# Designing a minibinder against H-NS from Burkholderiaceae

A lone phenylalanine is the only aromatic residue in this site on H-NS, a bacterial protein that organizes DNA. It sits at one end of a mostly helical stretch of leucines, isoleucines and a methionine, bordered by charged side chains.

Target sequence: MATYKEVRTQIAQLEAEAETLRKQELDAVITEMREKIAELGITPDDLFGRRRARKPAAAAKKPREPKYQNPKTGETWTGMGRAPAWIVGKNRDRFLIQKG

Starting design, an 80-residue minibinder: SLEWEDVDALSDDEIRRAARRARRLLRRMKRRARRSSPAAREFMALFDRFIRRYDPNDRDYYRVMKRISSAFDALAEAAQ

Structure prediction before any mutation:
Amino acid sequence: MATYKEVRTQIAQLEAEAETLRKQELDAVITEMREKIAELGITPDDLFGRRRARKPAAAAKKPREPKYQNPKTGETWTGMGRAPAWIVGKNRDRFLIQKG
Amino acid sequence: SLEWEDVDALSDDEIRRAARRARRLLRRMKRRARRSSPAAREFMALFDRFIRRYDPNDRDYYRVMKRISSAFDALAEAAQ
């Protein structure tokens, strides 16, 4: 016979399972959408017009690559926008990602 | 290109506003697809049915729009 606390634990477990399935389902649909894009031959211009988009950006097509990494957690930051807590007020040079 | 916020850092109100911007982008994409090609219309119809499952104020709605936009950015880069 289940107690109240046992039922609450089962609910939490089911919620965690649901979150996992939700993420998996999202990823699967995005993959399917990418396949449809390729299958149908859709280009960015078809949906966004002439947005070559990010092209000059930034030194052109370079996405904002991570410049800094927290060595304890592995988190990265591009140096742009909001600074993560692990680097605020500290010497940023210590966190620079070195290119091999 | 659409500026995508770090959705995990946004408050609920900020998510609602960001999702509203994403919804406006979706409408523009549908309008453009209507004039582009039958294939673009077919894709947008499929995508619209999928994203309709999400609450427009939900972080996942914003994440889906971000992921799809990024997929097209990757295609534009590869085509050059």

All structures and effects on binding described here are computed, not measured, and may be mistaken.

That phenylalanine, the target's Phe48, meets Leu25, Met29 and Arg32 of the binder's second helix. Phe43, Phe47 and Phe50 of the third helix and Phe72 of the fourth cover the target's hydrophobic strip from Leu26 to Phe48. Each variant carries one swap and is compared with the incumbent, the best design up to that point.

## The fourth helix

D73E is predicted to diminish binding, and the starting design stays. The binder's Asp73 has no lasting contact with the target, yet with glutamate the complex cannot be placed with confidence. The contacts do not explain why one extra methylene should matter.

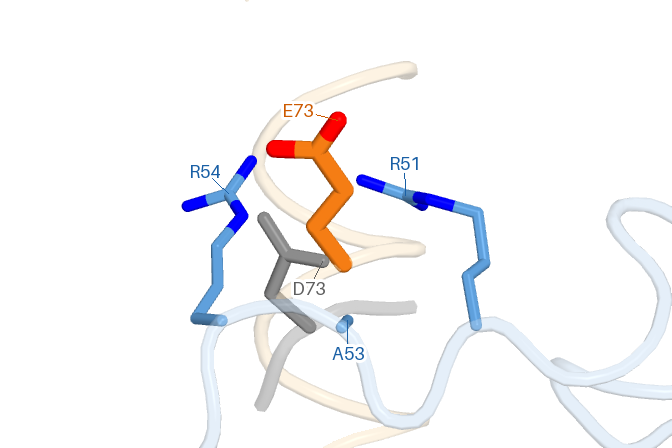
D73E overlaid on the earlier pose near the target's Arg51, Ala53 and Arg54, with the old side chain gray, the new one orange and target residues blue. In every panel, a dashed line is a polar contact in that particular model; a bond that most other predictions lack is treated as absent in the text.

The A71Y variant is expected to be a stronger binder and becomes the incumbent. Alanine at this fourth-helix position touches only the target's Arg34, while tyrosine also reaches Ile37. The ring probably helps by covering hydrophobic surface that a methyl group cannot reach.

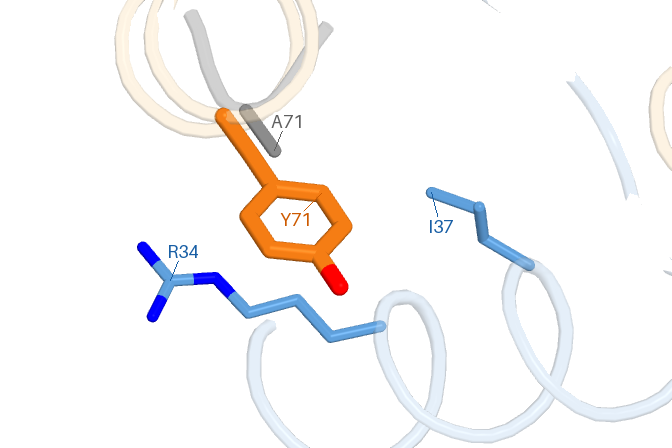
A71Y with the target's Arg34 and Ile37.

## The chain ends and the second helix

E3N is predicted to leave binding about the same and is not kept. Glu3, in the binder's N-terminal loop, rests against the target's Met80, outside the main site, and asparagine makes no regular contact. The binder's Trp4 picks up the target's Leu26, with no net benefit.

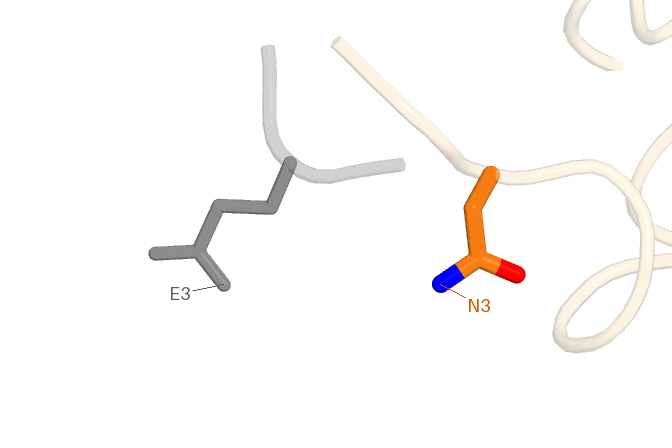
E3N with the old binder overlaid on the new pose and no target residue near enough to draw.

With D6G, expected binding is again unchanged, so the aspartate stays. In the binder's first helix it only grazes the target's Gly81, Arg82, Ala83 and Arg92, and glycine gives up even that. The binder's Trp4 and Tyr54 both gain contact with the target's Leu26.

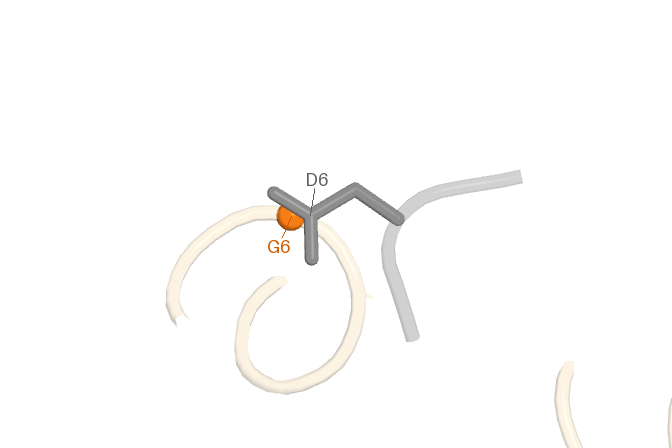
D6G with the old binder overlaid on the new pose and no target residue in range.

L25M makes no real difference to predicted binding and is set aside. Leucine and methionine at this second-helix position both lie against the target's Phe48, which appears to accept either a branched or a flexible nonpolar partner.

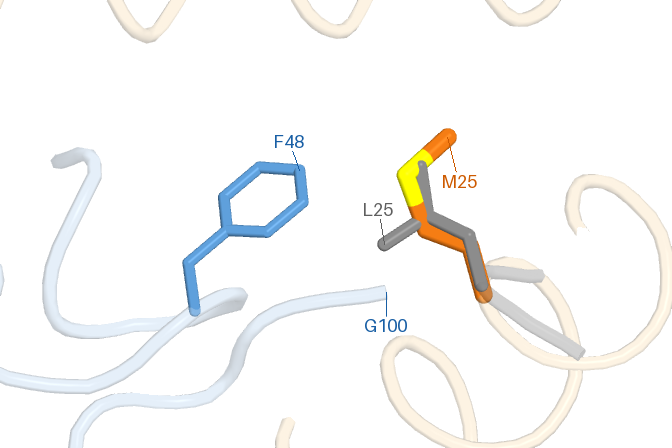
L25M with the target's Phe48 and Gly100, the old binder overlaid on the new pose.

The Q80K variant is expected to bind much like the incumbent, which stands. The binder's C-terminal glutamine just brushes the target's Arg54, and lysine finds no consistent partner, so the tip of the chain seems to contribute little.

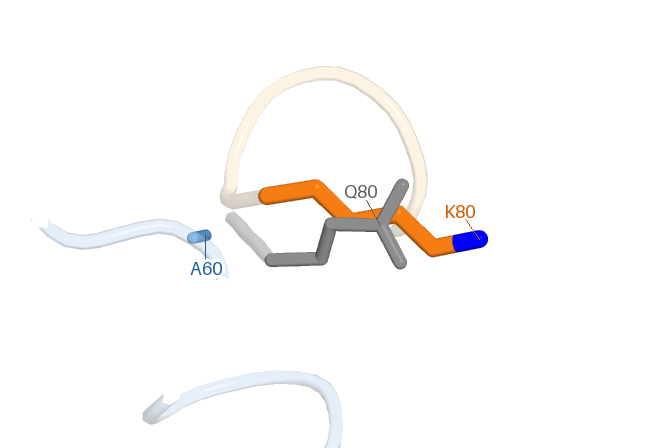
Q80K near the target's Ala60, the old binder overlaid on the new pose.

## The margins of the hydrophobic strip

R67K is predicted to neither boost nor diminish binding and is dropped. Arg67, on the binder's fourth helix, forms a salt bridge with the target's Asp27 and leans on Ile30, but sits close to the positive Arg34. Lysine loses both the bridge and the like-charge encounter, and lies against Leu26 and Ile30. These changes may offset one another.

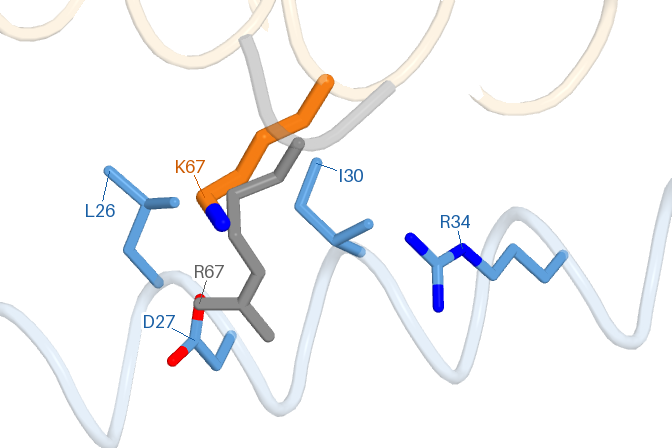
R67K with the target's Leu26, Asp27, Ile30 and Arg34.

Predicted binding also holds level with R32L, which is not adopted. Arg32, on the binder's second helix, hydrogen-bonds to the backbone of the target's Asp45 and covers Leu47 and Phe48. Leucine keeps only the nonpolar contacts. The binder's Arg28 now bonds to the target's Phe48 backbone and its Arg67 reaches Leu26, perhaps compensating.

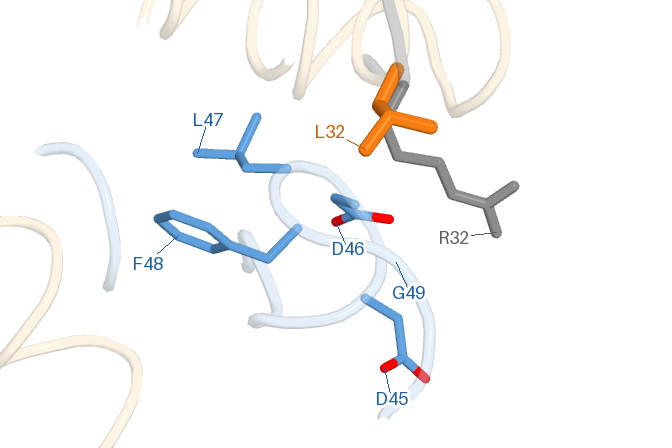
R32L with the target's Asp45, Asp46, Leu47, Phe48 and Gly49.

L2W is expected to have no appreciable effect on binding, and leucine remains. Neither side chain holds a contact with the target from the binder's N-terminal loop, so the larger ring apparently has nothing to bury.

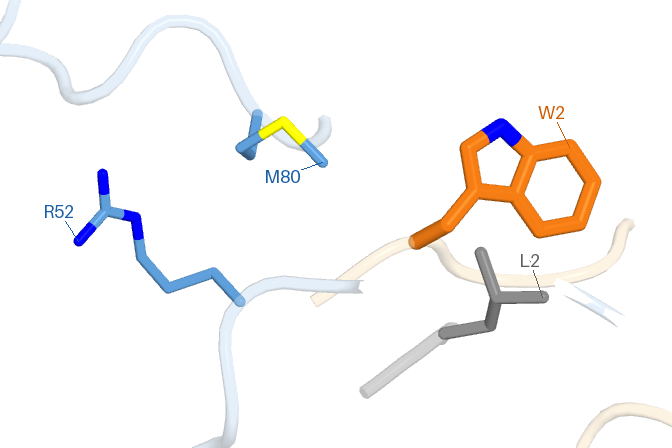
L2W near the target's Arg52 and Met80.

## The third helix and the Asp46 turn

The L46K variant is predicted to match the incumbent and does not replace it. The binder's Leu46, in the third helix, lies along the target's Lys36. Lysine keeps that contact despite bringing like charges together, possibly because both flexible tips can turn toward water. The binder's Arg67 also gains the target's Leu26.

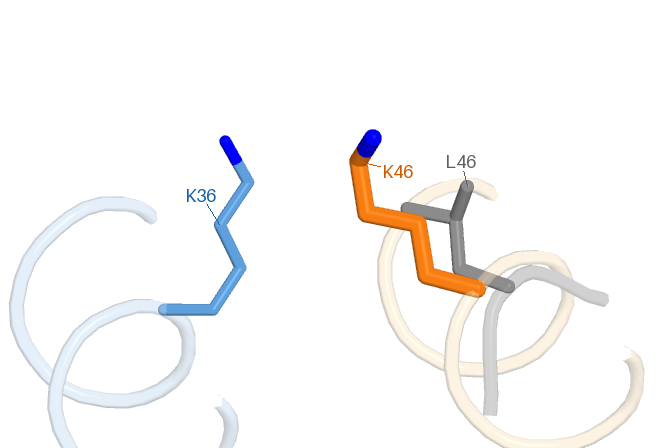
L46K with the target's Lys36.

F43L is expected to be a far weaker binder and is rejected. Phe43 reaches from the binder's third helix into a cluster of the target's Met33, Lys36, Ile37, Ile42 and Leu47. With leucine, no reliable pose emerges. Leucine is hydrophobic too, so the likely problem is that it is too small, or the wrong shape, to span these residues.

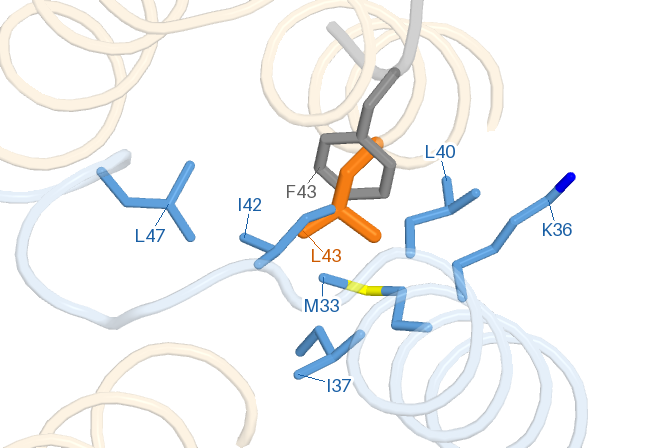
F43L with the target's Met33, Lys36, Ile37, Leu40, Ile42 and Leu47.

R32S leaves predicted binding roughly where it is and goes no further. Serine retains the target's Leu47, gives up Phe48 and the Asp45 backbone, and hydrogen-bonds to the backbone of Asp46 and Gly49. The pose shifts: the binder's Ala33 forms a backbone-to-backbone bond with the target's Asp46, and the binder's Ser36 moves from that residue's backbone to its side chain. This turn seems to offer several comparable arrangements.

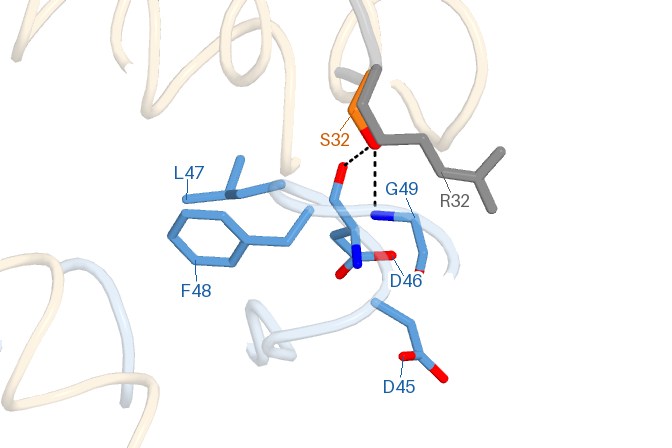
R32S with the target's Asp45 through Gly49, the old binder overlaid on the new pose.

## Around Asp27

R63Y is predicted to boost binding and joins A71Y in the incumbent. Arg63, on the binder's fourth helix, touches the target's Leu26 but lies near the like-charged Arg22. Tyrosine instead hydrogen-bonds to Asp27 and rests on Asp27 and Ile30. The pose shifts, bringing the binder's Trp4 against the target's Lys23 and Leu26 and into a hydrogen bond with Asp27, while the binder's Ile68 leaves Ile30 and Met33. Relieved repulsion, the new ring and the recruited tryptophan may all contribute.

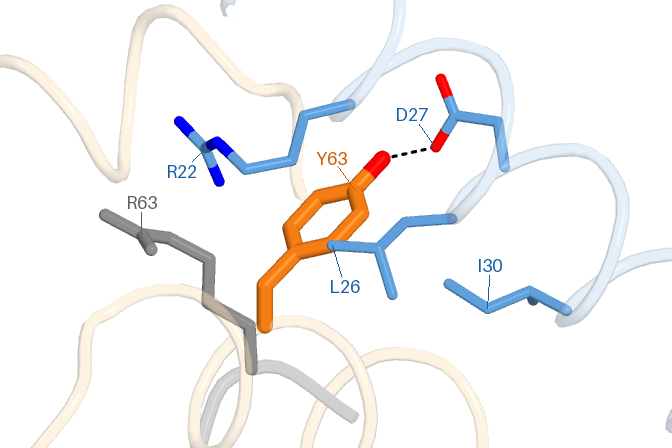
R63Y with the target's Arg22, Leu26, Asp27 and Ile30.

## From Met33 to Leu40

For F43W, binding is expected to be comparable, and phenylalanine stays. Tryptophan keeps the target's Met33, Ile37, Ile42 and Leu47, adds Lys36 and Leu40, and hydrogen-bonds to the Met33 backbone. However, the binder's Arg32, Glu42 and Met44 lose the target's Gly49, Leu40 and Leu47, respectively. Taken with F43L, this suggests that an aromatic ring matters here, while extra bulk gains only what its neighbors give up.

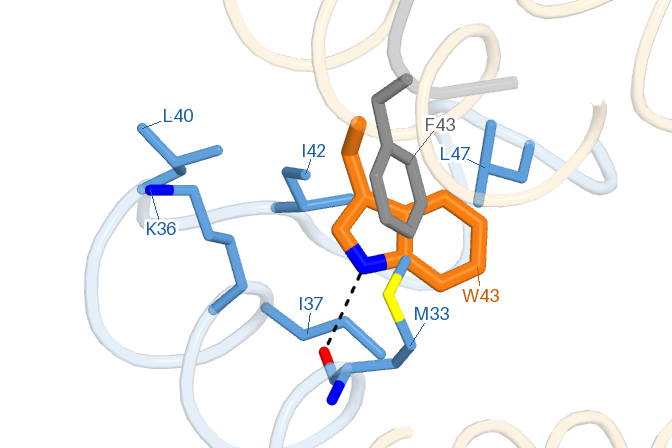
F43W with the target's Met33, Lys36, Ile37, Leu40, Ile42 and Leu47.

L46E brings no predicted change in binding and is left out. Glutamate lies along the target's Lys36, as leucine does, and adds a salt bridge. The binder's Phe43 gains Lys36, while its Glu42 loses the target's Leu40. Since neutral, positive and negative side chains fare alike, charge here probably counts for little.

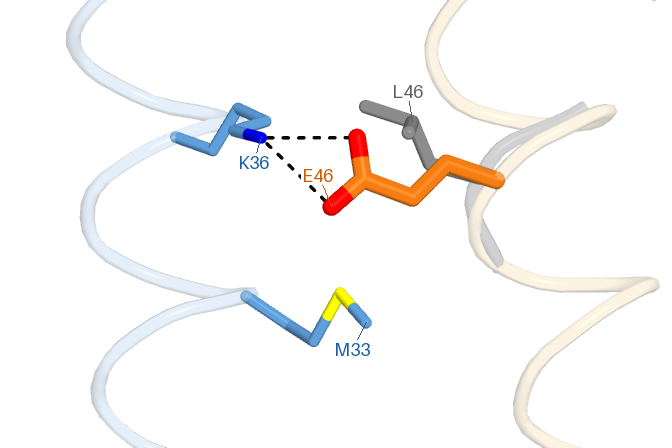
L46E with the target's Met33 and Lys36, the old binder overlaid on the new pose.

The E42D variant is expected to bind about as well as the incumbent, which is retained. Glu42, on the binder's third helix, touches the target's Leu40, and the shorter aspartate does not. The binder's Leu46 moves from the target's Lys36 to Met33. The Leu40 contact looks dispensable.

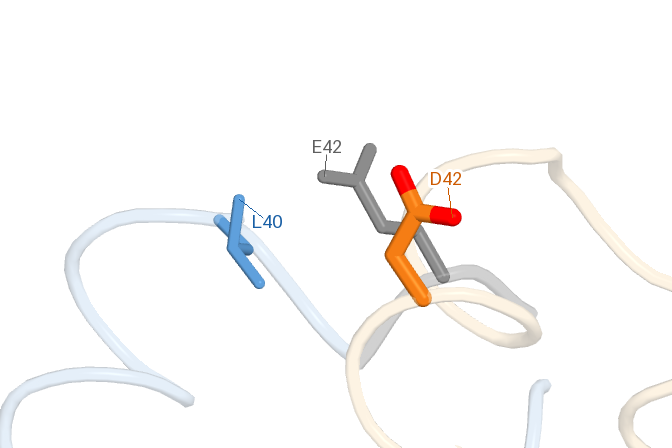
E42D with the target's Leu40.

## Leu26 and Arg50

Y54L is expected to give a stronger binder and is carried forward with A71Y and R63Y. From the loop after the binder's third helix, tyrosine and leucine both touch the target's Leu26. Elsewhere, the binder's Phe43 gains the target's Lys36 and its Phe50 loses Met33. A compact aliphatic group may fit Leu26 better, but the contacts do not clearly account for the gain.

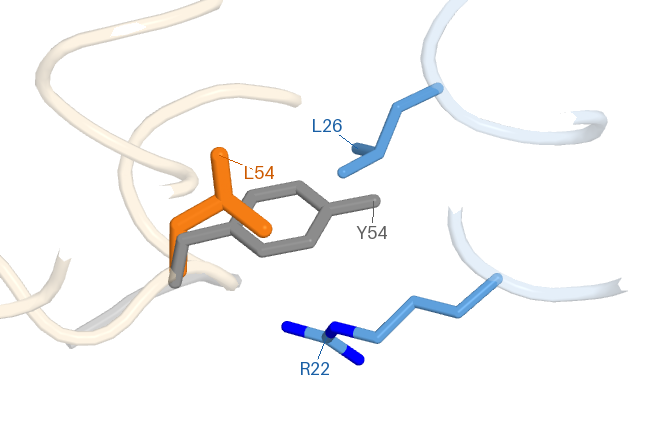
Y54L with the target's Arg22 and Leu26, the old binder overlaid on the new pose.

D73E, on this incumbent, is predicted to leave binding essentially unchanged and is not kept. The binder's Asp73 now forms a salt bridge with the target's Arg50, which glutamate loses, while the binder's Trp4 gains packing against the target's Asp27. The same swap is unfavorable in the starting design, so its effect seems to depend on the rest of the interface.

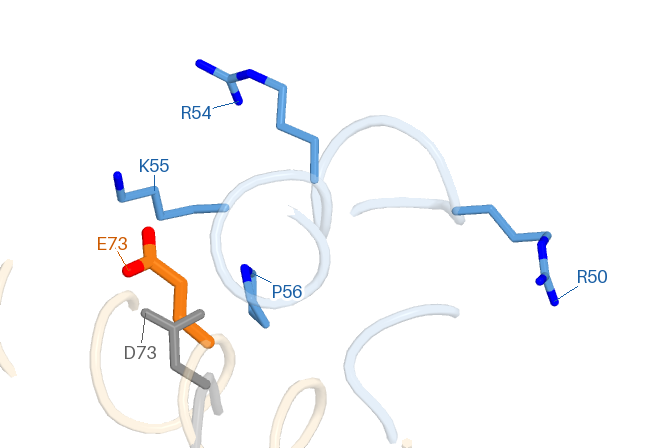
D73E with the target's Arg50, Arg54, Lys55 and Pro56.

## The resulting design

The best design is Y54L/R63Y/A71Y. It is expected to be a far stronger binder than the start, and its interface is modelled with confidence.

Final sequence: SLEWEDVDALSDDEIRRAARRARRLLRRMKRRARRSSPAAREFMALFDRFIRRLDPNDRDYYYVMKRISSYFDALAEAAQ

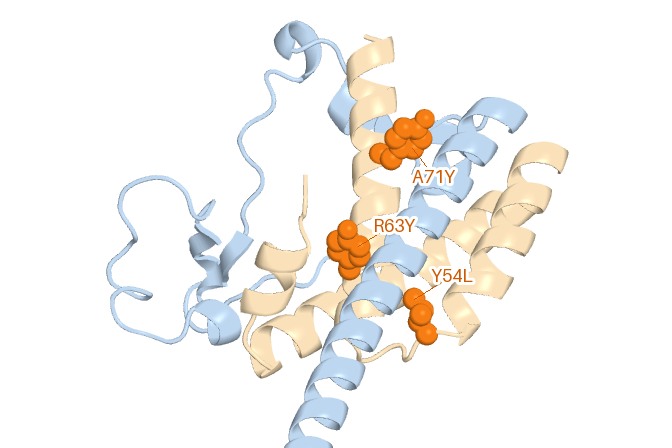
The whole final complex, with the target pale blue, the binder pale orange and side chains that differ from the start as orange spheres.

## What this target wants from a binder

The predictions favor aromatic coverage of the hydrophobic strip. Binder position 43 needs a large ring, phenylalanine or tryptophan, against the target's Met33, Ile37, Ile42 and Leu47. The binder's Phe72 spans the target's Ile37, Ile42 through Pro44, Leu47 and Phe48, and its Phe47 and Phe50 cover Met33, Leu26 and Val29, though no variant tests these three positions.

Along the margins, the predictions favor tyrosine at binder position 71, over the target's Arg34 and Ile37, and at 63, where it pairs packing on Ile30 with a hydrogen bond to Asp27. Leucine is preferred at binder position 54 beside the target's Leu26, and leucine or methionine suits position 25 against Phe48.

They argue against shrinking position 43 to leucine, keeping arginine at 63 near the target's Arg22, or lengthening the binder's Asp73. The swaps tried at the chain ends and at binder positions 32, 42, 46 and 67 offer little, even where they add a salt bridge or hydrogen bond.